Designing an antibody against a DUF937 protein

The target is a DUF937 domain-containing protein from Litoribacter ruber: MIYKLIQQVSPELLGKFTSQFGLNADQAGKAVETTKESLQGSVVSEFTKGNVDGLLSVLNKGSGAAGNTVFANMANNLTGDYVKKLGLPDGIAEQMTGFALPFILNKFTGQTGGKVDKADLTKLLGGAAMGSVKDKVGGFLKGFGK

The starting antibody Fv, numbered sequentially along each chain, is: VH: QVQLQQPGTDLVKPGASVKLSCKASGYTFTNNFMHWVKQRPGQGLEWIGNINPYTDAANQNEKFKNKATLTVDKSSSTAYMHLSSLTSEDSAVYYCAIYYRKNAYWGQGTTLTVSS VL: DIVMTQSQKFMSTSVGDRVSVTCKASQNDRSRVAWYQQKPGQSPKALIYSNSNRASGVPDRFTGSGSGTDFTLTISDVQSEDLTEYFCEQVLNLPFTFGGGTKLEIK

Predicted starting complex, target first:
């Protein structure tokens, strides 16, 4: 679901990366791809670590969860991935994260009405969008009382 | 230590142009957007625009698109704002600022006075 | 443009009190709010970024909160040096926009 949402808003992200952040078309395209991979990976990682309540808060409150440890981890990972995968300066990458992360999370809460529960999160992670991690997450989900 | 150095004052005549400077030190100049902010007495703070010194792309508040032009000189780590067709309404304090490493750093501001 | 409204231009308080400065955004979408302190003749000083995170070196008595359209800077145990002006800014969508300011005065 979150990967699919980022895919739906990709034209809007691309436009912001070019207009607001001054990236050329190639850089902005790579930034969109990086955003998809980074946020998907962060959702899986936080769930696997057992940060389920923090993750649900982020997914249901969007930018309203900004004081949350899971939100901070997602932001740090996204900034790091922009630097690592695009070679962007860290301050520019930080500003891009400050736009992209709340933008995507607020679109997600807009679509879900902020009503994602543990069972919904399990379906989200078990979806085909998380292919290579699916078997590992399935085992951990049983451990967390799905 | 992050510092943004701006000249303290500038006095210009109506109709003239001025180029305000902001010299950065204590960080890698191309790492952050440079922002410019106007403050008139009693009117609060207005965001003029920013510039990405990594790409040279600038964004300006539509209100200032025909007033201000933002540039950078990477070799001297200096940002510039050119103000044209000056009027008394351009008399203000002008700040440069960056957002970096969970903080904001502001220059001390340049007080511009436009007077006949 | 997103209008940031600080409805109270002046607030009276006493040293040791708790005071809350409010800021309302004209739109309930993707707001990311910073708070600044500005003393007379000085440049703004960052207090809060991203709604609720304290900037480095800012005392624990400063707390940011809020989401949607309603944002609050709370000062617990007000000190005499806190009796100055406070601004909010939305820093998500261009153009960035500031609130009109709130001056905190001795009661």
């Amino acid at each position: 679901m979150i990967y699919k949402l980022i895919q739906q808003v990709s034209p809007e992200l691309l436009g912001k990366f070019t207009s607001q952040f001054g990236l050329n078309a190639d850089q902005a395209g790579k930034a969109v791809e990086t955003t998809k991979e980074s946020l998907q990976g962060s959702v899986v990682s936080e769930f696997t670590k057992g940060n389920v309540d923090g993750l649900l808060s982020v997914l249901n409150k969007g930018s309203g969860a900004a004081g949350n440890t899971v939100f901070a981890n997602m932001a740090n990972n996204l900034t790091g991935d922009y630097v690592k995968k695009l070679g962007l300066p860290d301050g520019i990458a930080e500003q891009m994260t400050g736009f992209a992360l709340p933008f995507i999370l607020n679109k997600f809460t807009g679509q879900t009405g902020g009503k994602v529960d543990k069972a919904d999160l399990t379906k989200l992670l078990g979806g085909a969008a998380m292919g290579s991690v699916k078997d590992k997450v399935g085992g951990f989900l049983k451990g967390f009382g799905k | 230590q992050v510092q943004l150095q701006q000249p303290g004052t500038d006095l210009v005549k109506p109709g003239a142009s001025v180029k305000l400077s902001c010299k950065a030190s204590g960080y890698t100049f191309t790492n952050n957007f440079m922002h410019w902010v106007k403050q008139r007495p009693g009117q609060g703070l207005e965001w003029i625009g920013n510039i990405n010194p990594y790409t040279d792309a600038a964004n300006q508040n539509e209100k200032f698109k025909n007033k201000a032009t933002l540039t950078v000189d990477k070799s001297s780590s200096t940002a510039y704002m050119h103000l044209s067709s000056l009027t008394s309404e351009d008399s203000a304090v002008y700040y440069c600022a960056i957002y970096y490493r969970k903080n904001a750093y502001w220059g001390q501001g340049t007080t511009l006075t436009v007077s006949s | 443009d997103i209008v940031m409204t600080q409805s109270q231009k002046f607030m009276s308080t006493s040293v040791g009190d708790r005071v809350s400065v409010t800021c309302k955004a004209s739109q309930n979408d993707r707001s990311r709010v910073a708070w600044y302190q500005q003393k007379p003749g000085q440049s703004p000083k960052a207090l809060i970024y991203s709604n609720s995170n304290r900037a480095s070196g800012v005392p624990d008595r400063f707390t940011g909160s809020g989401s949607g359209t309603d944002f609050t800077l709370t000062i617990s145990d007000v000190q005499s040096e806190d009796l100055t002006e406070y601004f909010c800014e939305q820093v998500l969508n261009l153009p960035f926009t500031f609130g009109g300011g709130t001056k905190l005065e001795i009661k």

All structures and binding effects here are computed predictions, not laboratory measurements.

Q: Round 1 mutates heavy-chain asparagine 32 to aspartate. This CDR-H1 residue only grazes target Gly91 and Ile92. What does adding a negative charge do?

A: The mutation is expected to enhance affinity, and this becomes the working design. Asp32 settles against Gly91. Heavy-chain Tyr54 gains a hydrogen bond to the target's Gly87 backbone, and light-chain Asn93 gains one to Lys16, while heavy-chain Asn31 and Tyr100 lose contacts with Pro89 and Gly91, respectively. Such scattered changes suggest a subtle reseating of the antibody.

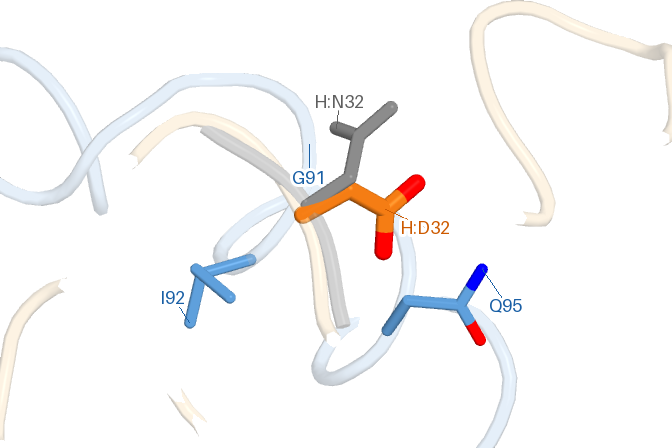
Heavy-chain asparagine 32 to aspartate near Gly91, Ile92 and Gln95, with the old side chain gray, the new one orange and target residues blue. Only one of the repeated predictions is pictured each time, with dashes for its possible hydrogen bonds; the text follows the consensus of the predictions, so the two can differ.

Q: Round 2 changes heavy-chain asparagine 31 to serine and arginine 101 to leucine. Asn31 hydrogen-bonds to target Asp90 and, backbone to backbone, to Gly91 and Ile92. Arg101, in CDR-H3, brushes Asp90 and Glu94. How does the pair fare?

A: The model finds this variant far less likely to bind and cannot place it reliably, so it is dropped. Serine may be too short to reach Asp90, and leucine removes a positive charge beside two acidic residues. Either could be responsible.

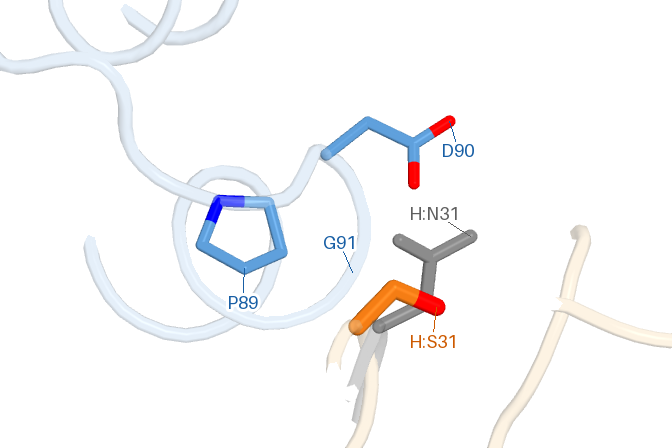
Heavy-chain asparagine 31 to serine, overlaid on the earlier design's pose, near target Pro89, Asp90 and Gly91.

Q: Round 3 mutates heavy-chain arginine 101 to histidine, on its own. With arginine only skimming target Asp90 and Glu94, what should we expect?

A: Histidine is predicted to impair binding, so arginine stays. His101 does rest against Glu94, but it is shorter and mostly uncharged. Arginine's long, positively charged side chain probably suits this acidic patch even without close contact.

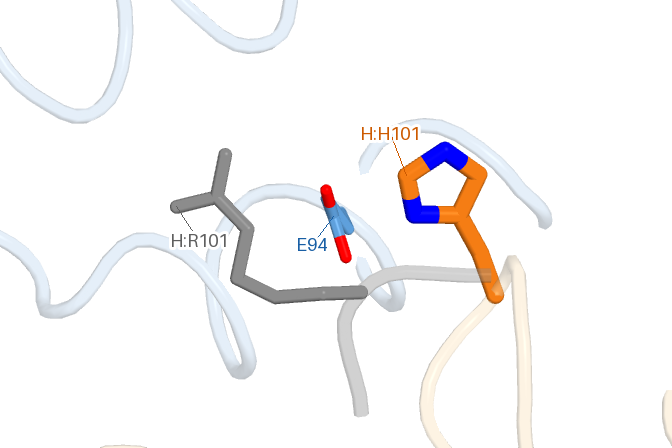
Heavy-chain arginine 101 to histidine beside target Glu94, with the old binder overlaid on the new pose.

Q: Round 4 takes heavy-chain asparagine 59 to leucine. This CDR-H2 asparagine hydrogen-bonds to the backbone of target Gln20. What follows from a nonpolar side chain of similar size?

A: It is expected to reduce affinity sharply and is discarded. No dependable bound arrangement emerges. Leucine's side chain cannot form hydrogen bonds, so it probably leaves the target backbone without a partner.

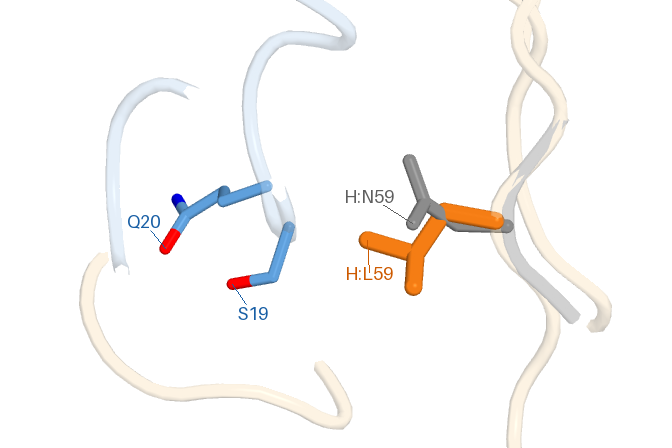
Heavy-chain asparagine 59 to leucine near target Ser19 and Gln20.

Q: Round 5 pairs heavy-chain tyrosine 54 to phenylalanine with light-chain arginine 30 to tyrosine. Tyr54 lies against target Leu88 and Pro89 and hydrogen-bonds to the Gly87 backbone. Arg30, in CDR-L1, leans on Asn106. What happens?

A: Together they are predicted to improve binding, and both join the working design. Phe54 gives up the hydrogen bond but keeps Leu88 and Pro89, Tyr30 still meets Asn106, and heavy-chain Asn31 regains Pro89. The ring at 54 seems to matter more than its hydroxyl, though neither mutation can be credited alone.

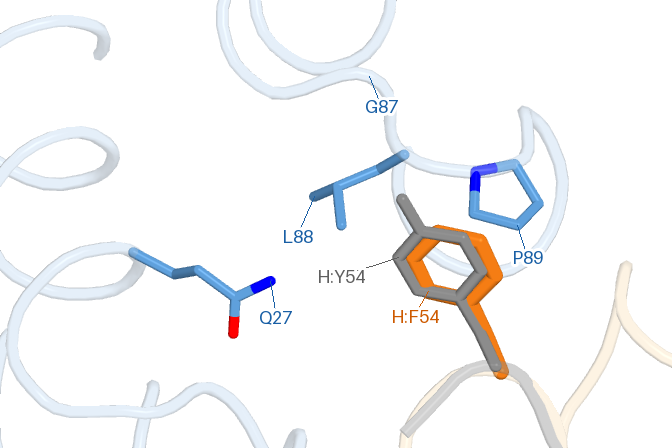
Heavy-chain tyrosine 54 to phenylalanine among target Gln27, Gly87, Leu88 and Pro89.

Q: Round 6 changes light-chain asparagine 93 to glycine. This CDR-L3 residue hydrogen-bonds to target Lys16. What does removing its side chain do?

A: Predicted binding hardly moves, and the working design keeps asparagine. Gly93 only brushes Gln20. The Lys16 bond disappears, as do heavy-chain Arg101's salt bridge with Asp90 and light-chain Tyr30's contact with Asn106. The contacts do not explain why these losses cost so little.

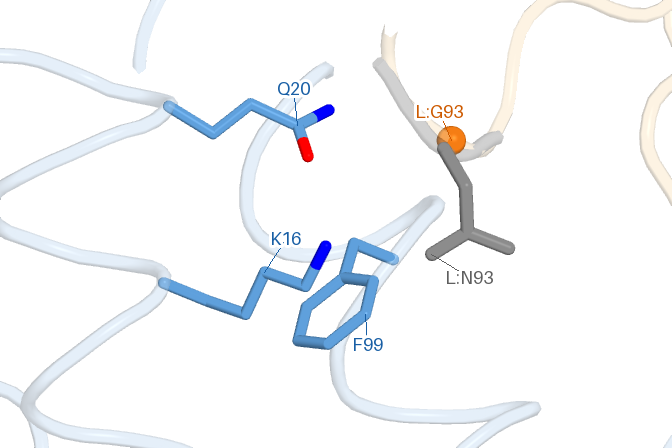
Light-chain asparagine 93 to glycine near target Lys16, Gln20 and Phe99.

Q: Round 7 combines heavy-chain phenylalanine 54 to leucine with light-chain aspartate 29 to phenylalanine. Phe54 covers target Leu88 and Pro89, while Asp29 has no consistent target contact. How does this variant do?

A: By the model, it is much less likely to bind, and neither mutation is kept. Its position on the target is uncertain. Leucine may cover the Leu88 and Pro89 patch less well than a flat ring, or the bulky Phe29 may disturb CDR-L1.

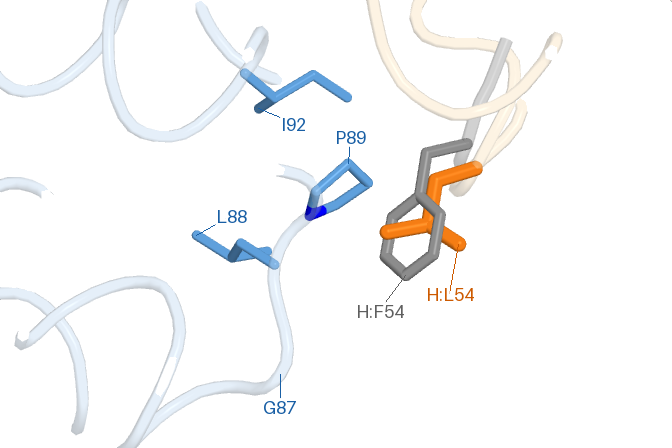
Heavy-chain phenylalanine 54 to leucine near target Gly87, Leu88, Pro89 and Ile92.

Q: Round 8 mutates heavy-chain tyrosine 100 to arginine and light-chain leucine 92 to phenylalanine. Tyr100 now has no lasting target contact. Leu92 touches target Phe99, and its backbone hydrogen-bonds to Gln20. What is the effect?

A: The pair is expected to enhance affinity and is carried forward. Phe92 keeps both interactions and also reaches Pro102 and Phe103. Arg100 just grazes Gln95, while heavy-chain Arg101 trades its Asp90 salt bridge for contact with Glu94. Fuller coverage of the hydrophobic helix face is a plausible reason, although Arg100 may contribute.

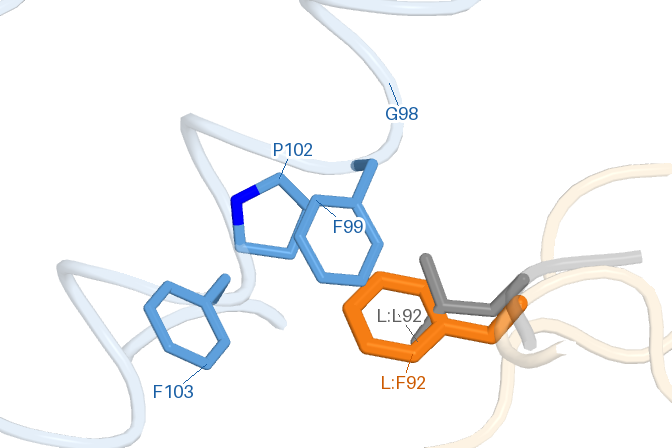
Light-chain leucine 92 to phenylalanine beside target Gly98, Phe99, Pro102 and Phe103.

Q: Round 9 tries heavy-chain phenylalanine 54 to tryptophan with light-chain arginine 32 to valine. Phe54 sits on target Leu88 and Pro89, and Arg32 lies against Gly98. What comes of enlarging one and shrinking the other?

A: The combination is predicted to impair binding and is set aside. Trp54 holds the same contacts, and Val32 touches Pro102 instead of Gly98. Heavy-chain Thr55 and Ala57 both lose target Gly22, including Thr55's hydrogen bond. The larger ring may displace CDR-H2, but valine could share the blame.

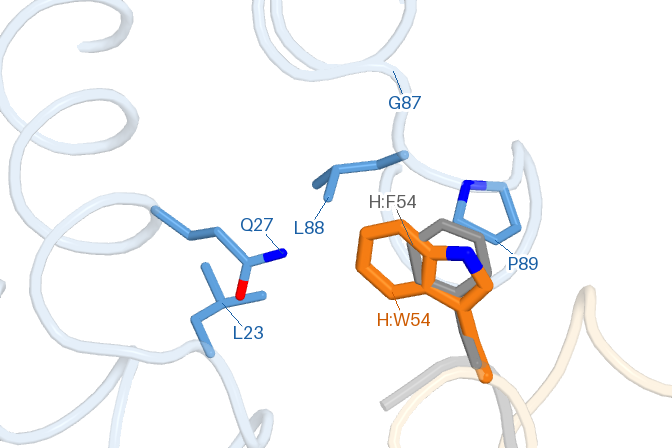
Heavy-chain phenylalanine 54 to tryptophan among target Leu23, Gln27, Gly87, Leu88 and Pro89.

Q: Round 10 changes light-chain phenylalanine 92 to methionine and leucine 94 to phenylalanine. Phe92 spans target Phe99, Pro102 and Phe103, and Leu94 rests on Gln20. Does the ring's position matter?

A: Expected affinity falls, so the working design stands. Met92 keeps Phe99, Pro102 and the backbone bond to Gln20 but misses Phe103, while Phe94 finds no new partner. Thinner coverage of the hydrophobic patch may be the cause, though the two effects cannot be separated.

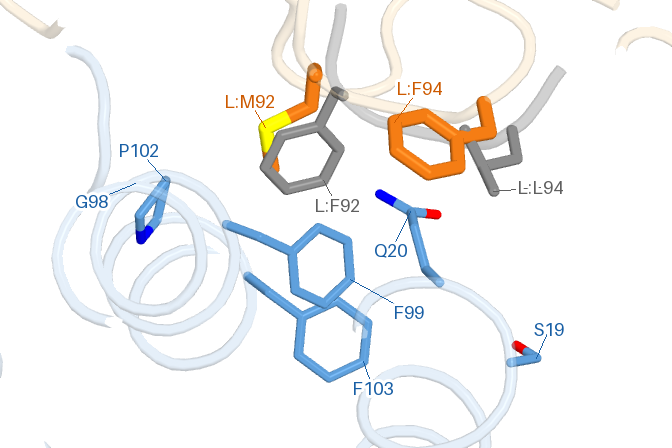
Light-chain phenylalanine 92 to methionine and leucine 94 to phenylalanine near target Ser19, Gln20, Gly98, Phe99, Pro102 and Phe103.

Q: Round 11 joins heavy-chain phenylalanine 54 to leucine with heavy-chain arginine 101 to lysine. Phe54 contacts target Leu88 and Pro89, and Arg101 contacts Glu94. How do these chemically modest swaps fare?

A: They are predicted to impair binding severely and are not adopted. Lys101 and heavy-chain Arg100 both form salt bridges with Asp90, but Leu54 loses Leu88, heavy-chain Thr55 loses Gly22, and heavy-chain Phe33 loses Gln95. Both Leu54 variants fare badly, which suggests a need for the ring, though leucine is never tested alone.

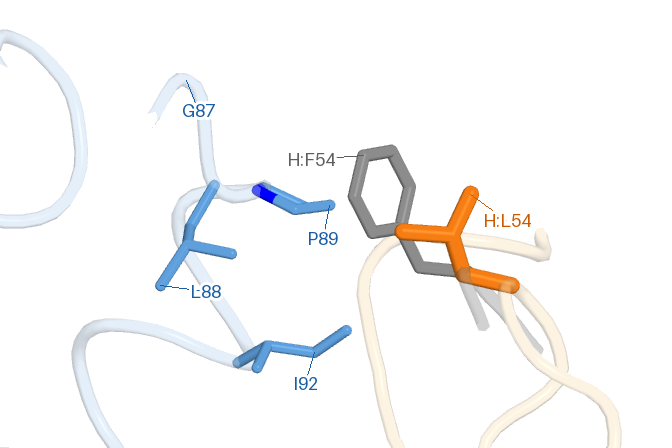
Heavy-chain phenylalanine 54 to leucine beside target Gly87, Leu88, Pro89 and Ile92.

Q: Round 12 mutates light-chain phenylalanine 92 to glutamate. The ring lies against target Phe99, Pro102 and Phe103, with Lys16 nearby. What does an acidic side chain do here?

A: The model rates it less likely to bind, and phenylalanine remains. Glu92 makes backbone hydrogen bonds to Lys16 and Gln20 but abandons all three hydrophobic contacts. Heavy-chain Phe33 also loses Gln95, and heavy-chain Asn59 loses its bond to Ser19. A charged group appears ill suited to this nonpolar surface.

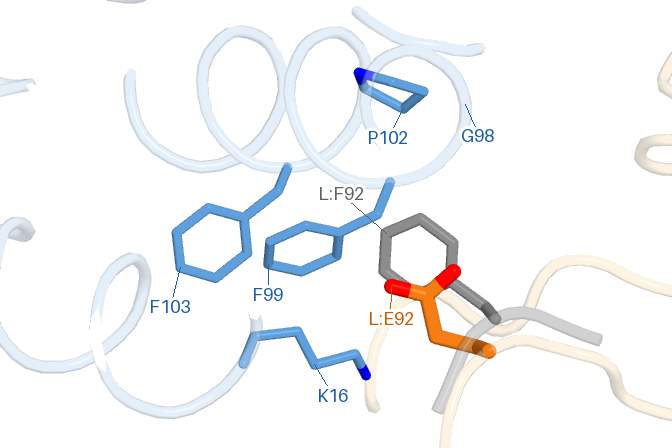
Light-chain phenylalanine 92 to glutamate near target Lys16, Gly98, Phe99, Pro102 and Phe103.

Q: Round 13 takes light-chain leucine 94 to valine. Leucine rests on target Gln20. What changes with a shorter side chain?

A: Expected affinity stays about level, and leucine is retained. Val94 still touches Gln20 and adds a backbone hydrogen bond to it. In the heavy chain, Asn59 moves against Gln20 and Arg100 bridges to Asp90, while Arg101 leaves Glu94. Either aliphatic residue seems adequate.

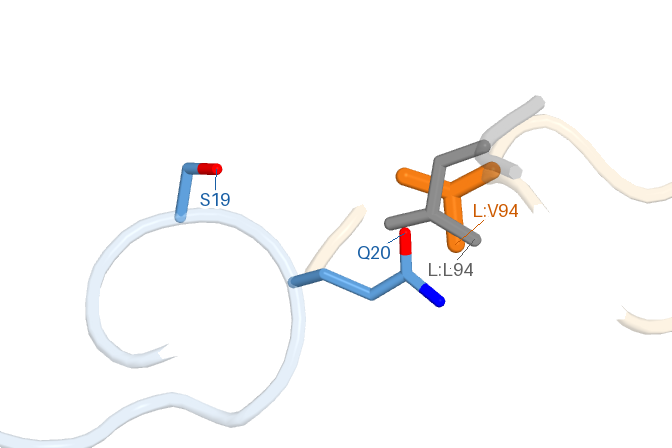
Light-chain leucine 94 to valine near target Ser19 and Gln20.

Q: Round 14 changes light-chain phenylalanine 92 to tryptophan. Phenylalanine covers target Phe99, Pro102 and Phe103. How does a larger aromatic compare?

A: Tryptophan is expected to reduce affinity and is left out. It keeps Phe99, Phe103 and the Gln20 bond and adds a backbone bond to Lys16, but misses Pro102. Heavy-chain Arg100 and Arg101 both bridge to Asp90, while heavy-chain contacts with Ser19, Gly22 and Glu94 are lost. Shape seems to count for more than size, since only phenylalanine reaches all three hydrophobic residues.

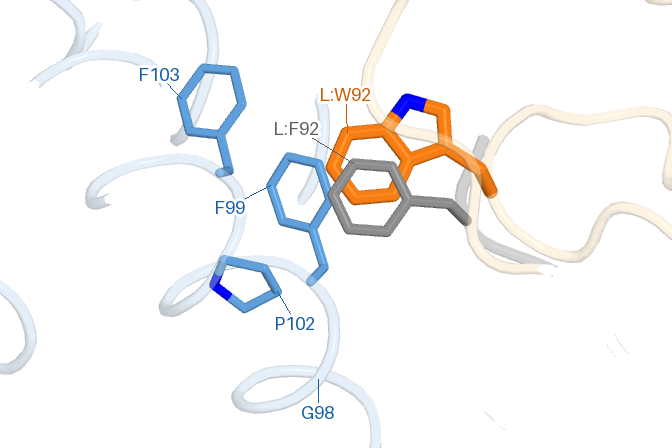
Light-chain phenylalanine 92 to tryptophan beside target Gly98, Phe99, Pro102 and Phe103.

The best design overall comes from round 8 and carries heavy-chain Asp32, Phe54 and Arg100 with light-chain Tyr30 and Phe92. The model places it confidently and rates it far more likely to bind than the starting antibody.

Its sequence is: VH: QVQLQQPGTDLVKPGASVKLSCKASGYTFTNDFMHWVKQRPGQGLEWIGNINPFTDAANQNEKFKNKATLTVDKSSSTAYMHLSSLTSEDSAVYYCAIYRRKNAYWGQGTTLTVSS VL: DIVMTQSQKFMSTSVGDRVSVTCKASQNDYSRVAWYQQKPGQSPKALIYSNSNRASGVPDRFTGSGSGTDFTLTISDVQSEDLTEYFCEQVFNLPFTFGGGTKLEIK

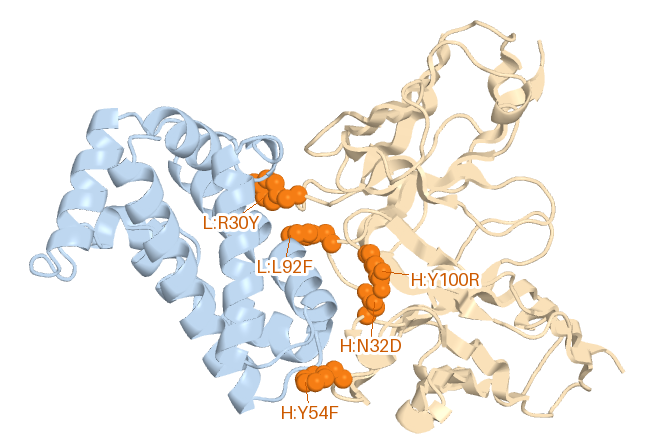
The final complex, with the target pale blue, the antibody pale orange and side chains that differ from the start as orange spheres.

For this target, the predictions favor phenylalanine on two hydrophobic patches: light-chain 92 against Phe99, Pro102 and Phe103, and heavy-chain 54 against Leu88 and Pro89, where the evidence comes only from paired mutations. Heavy-chain Phe33, never varied, covers target Phe21, Ile92 and Gln95.

Around these rings, they favor hydrogen-bonding asparagines at heavy-chain 59, facing the Ser19 and Gln20 backbone, and probably at heavy-chain 31, facing Asp90. Aspartate suits heavy-chain 32, and arginine suits heavy-chain 101 beside the target's acidic Asp90 and Glu94. Light-chain 93 tolerates glycine, and 94 tolerates valine.

The predictions argue against leucine at heavy-chain 59, histidine at heavy-chain 101, glutamate or tryptophan at light-chain 92 and, less certainly, leucine or tryptophan at heavy-chain 54. Extra salt bridges to Asp90 do not appear to make up for a poorer fit on the hydrophobic patches.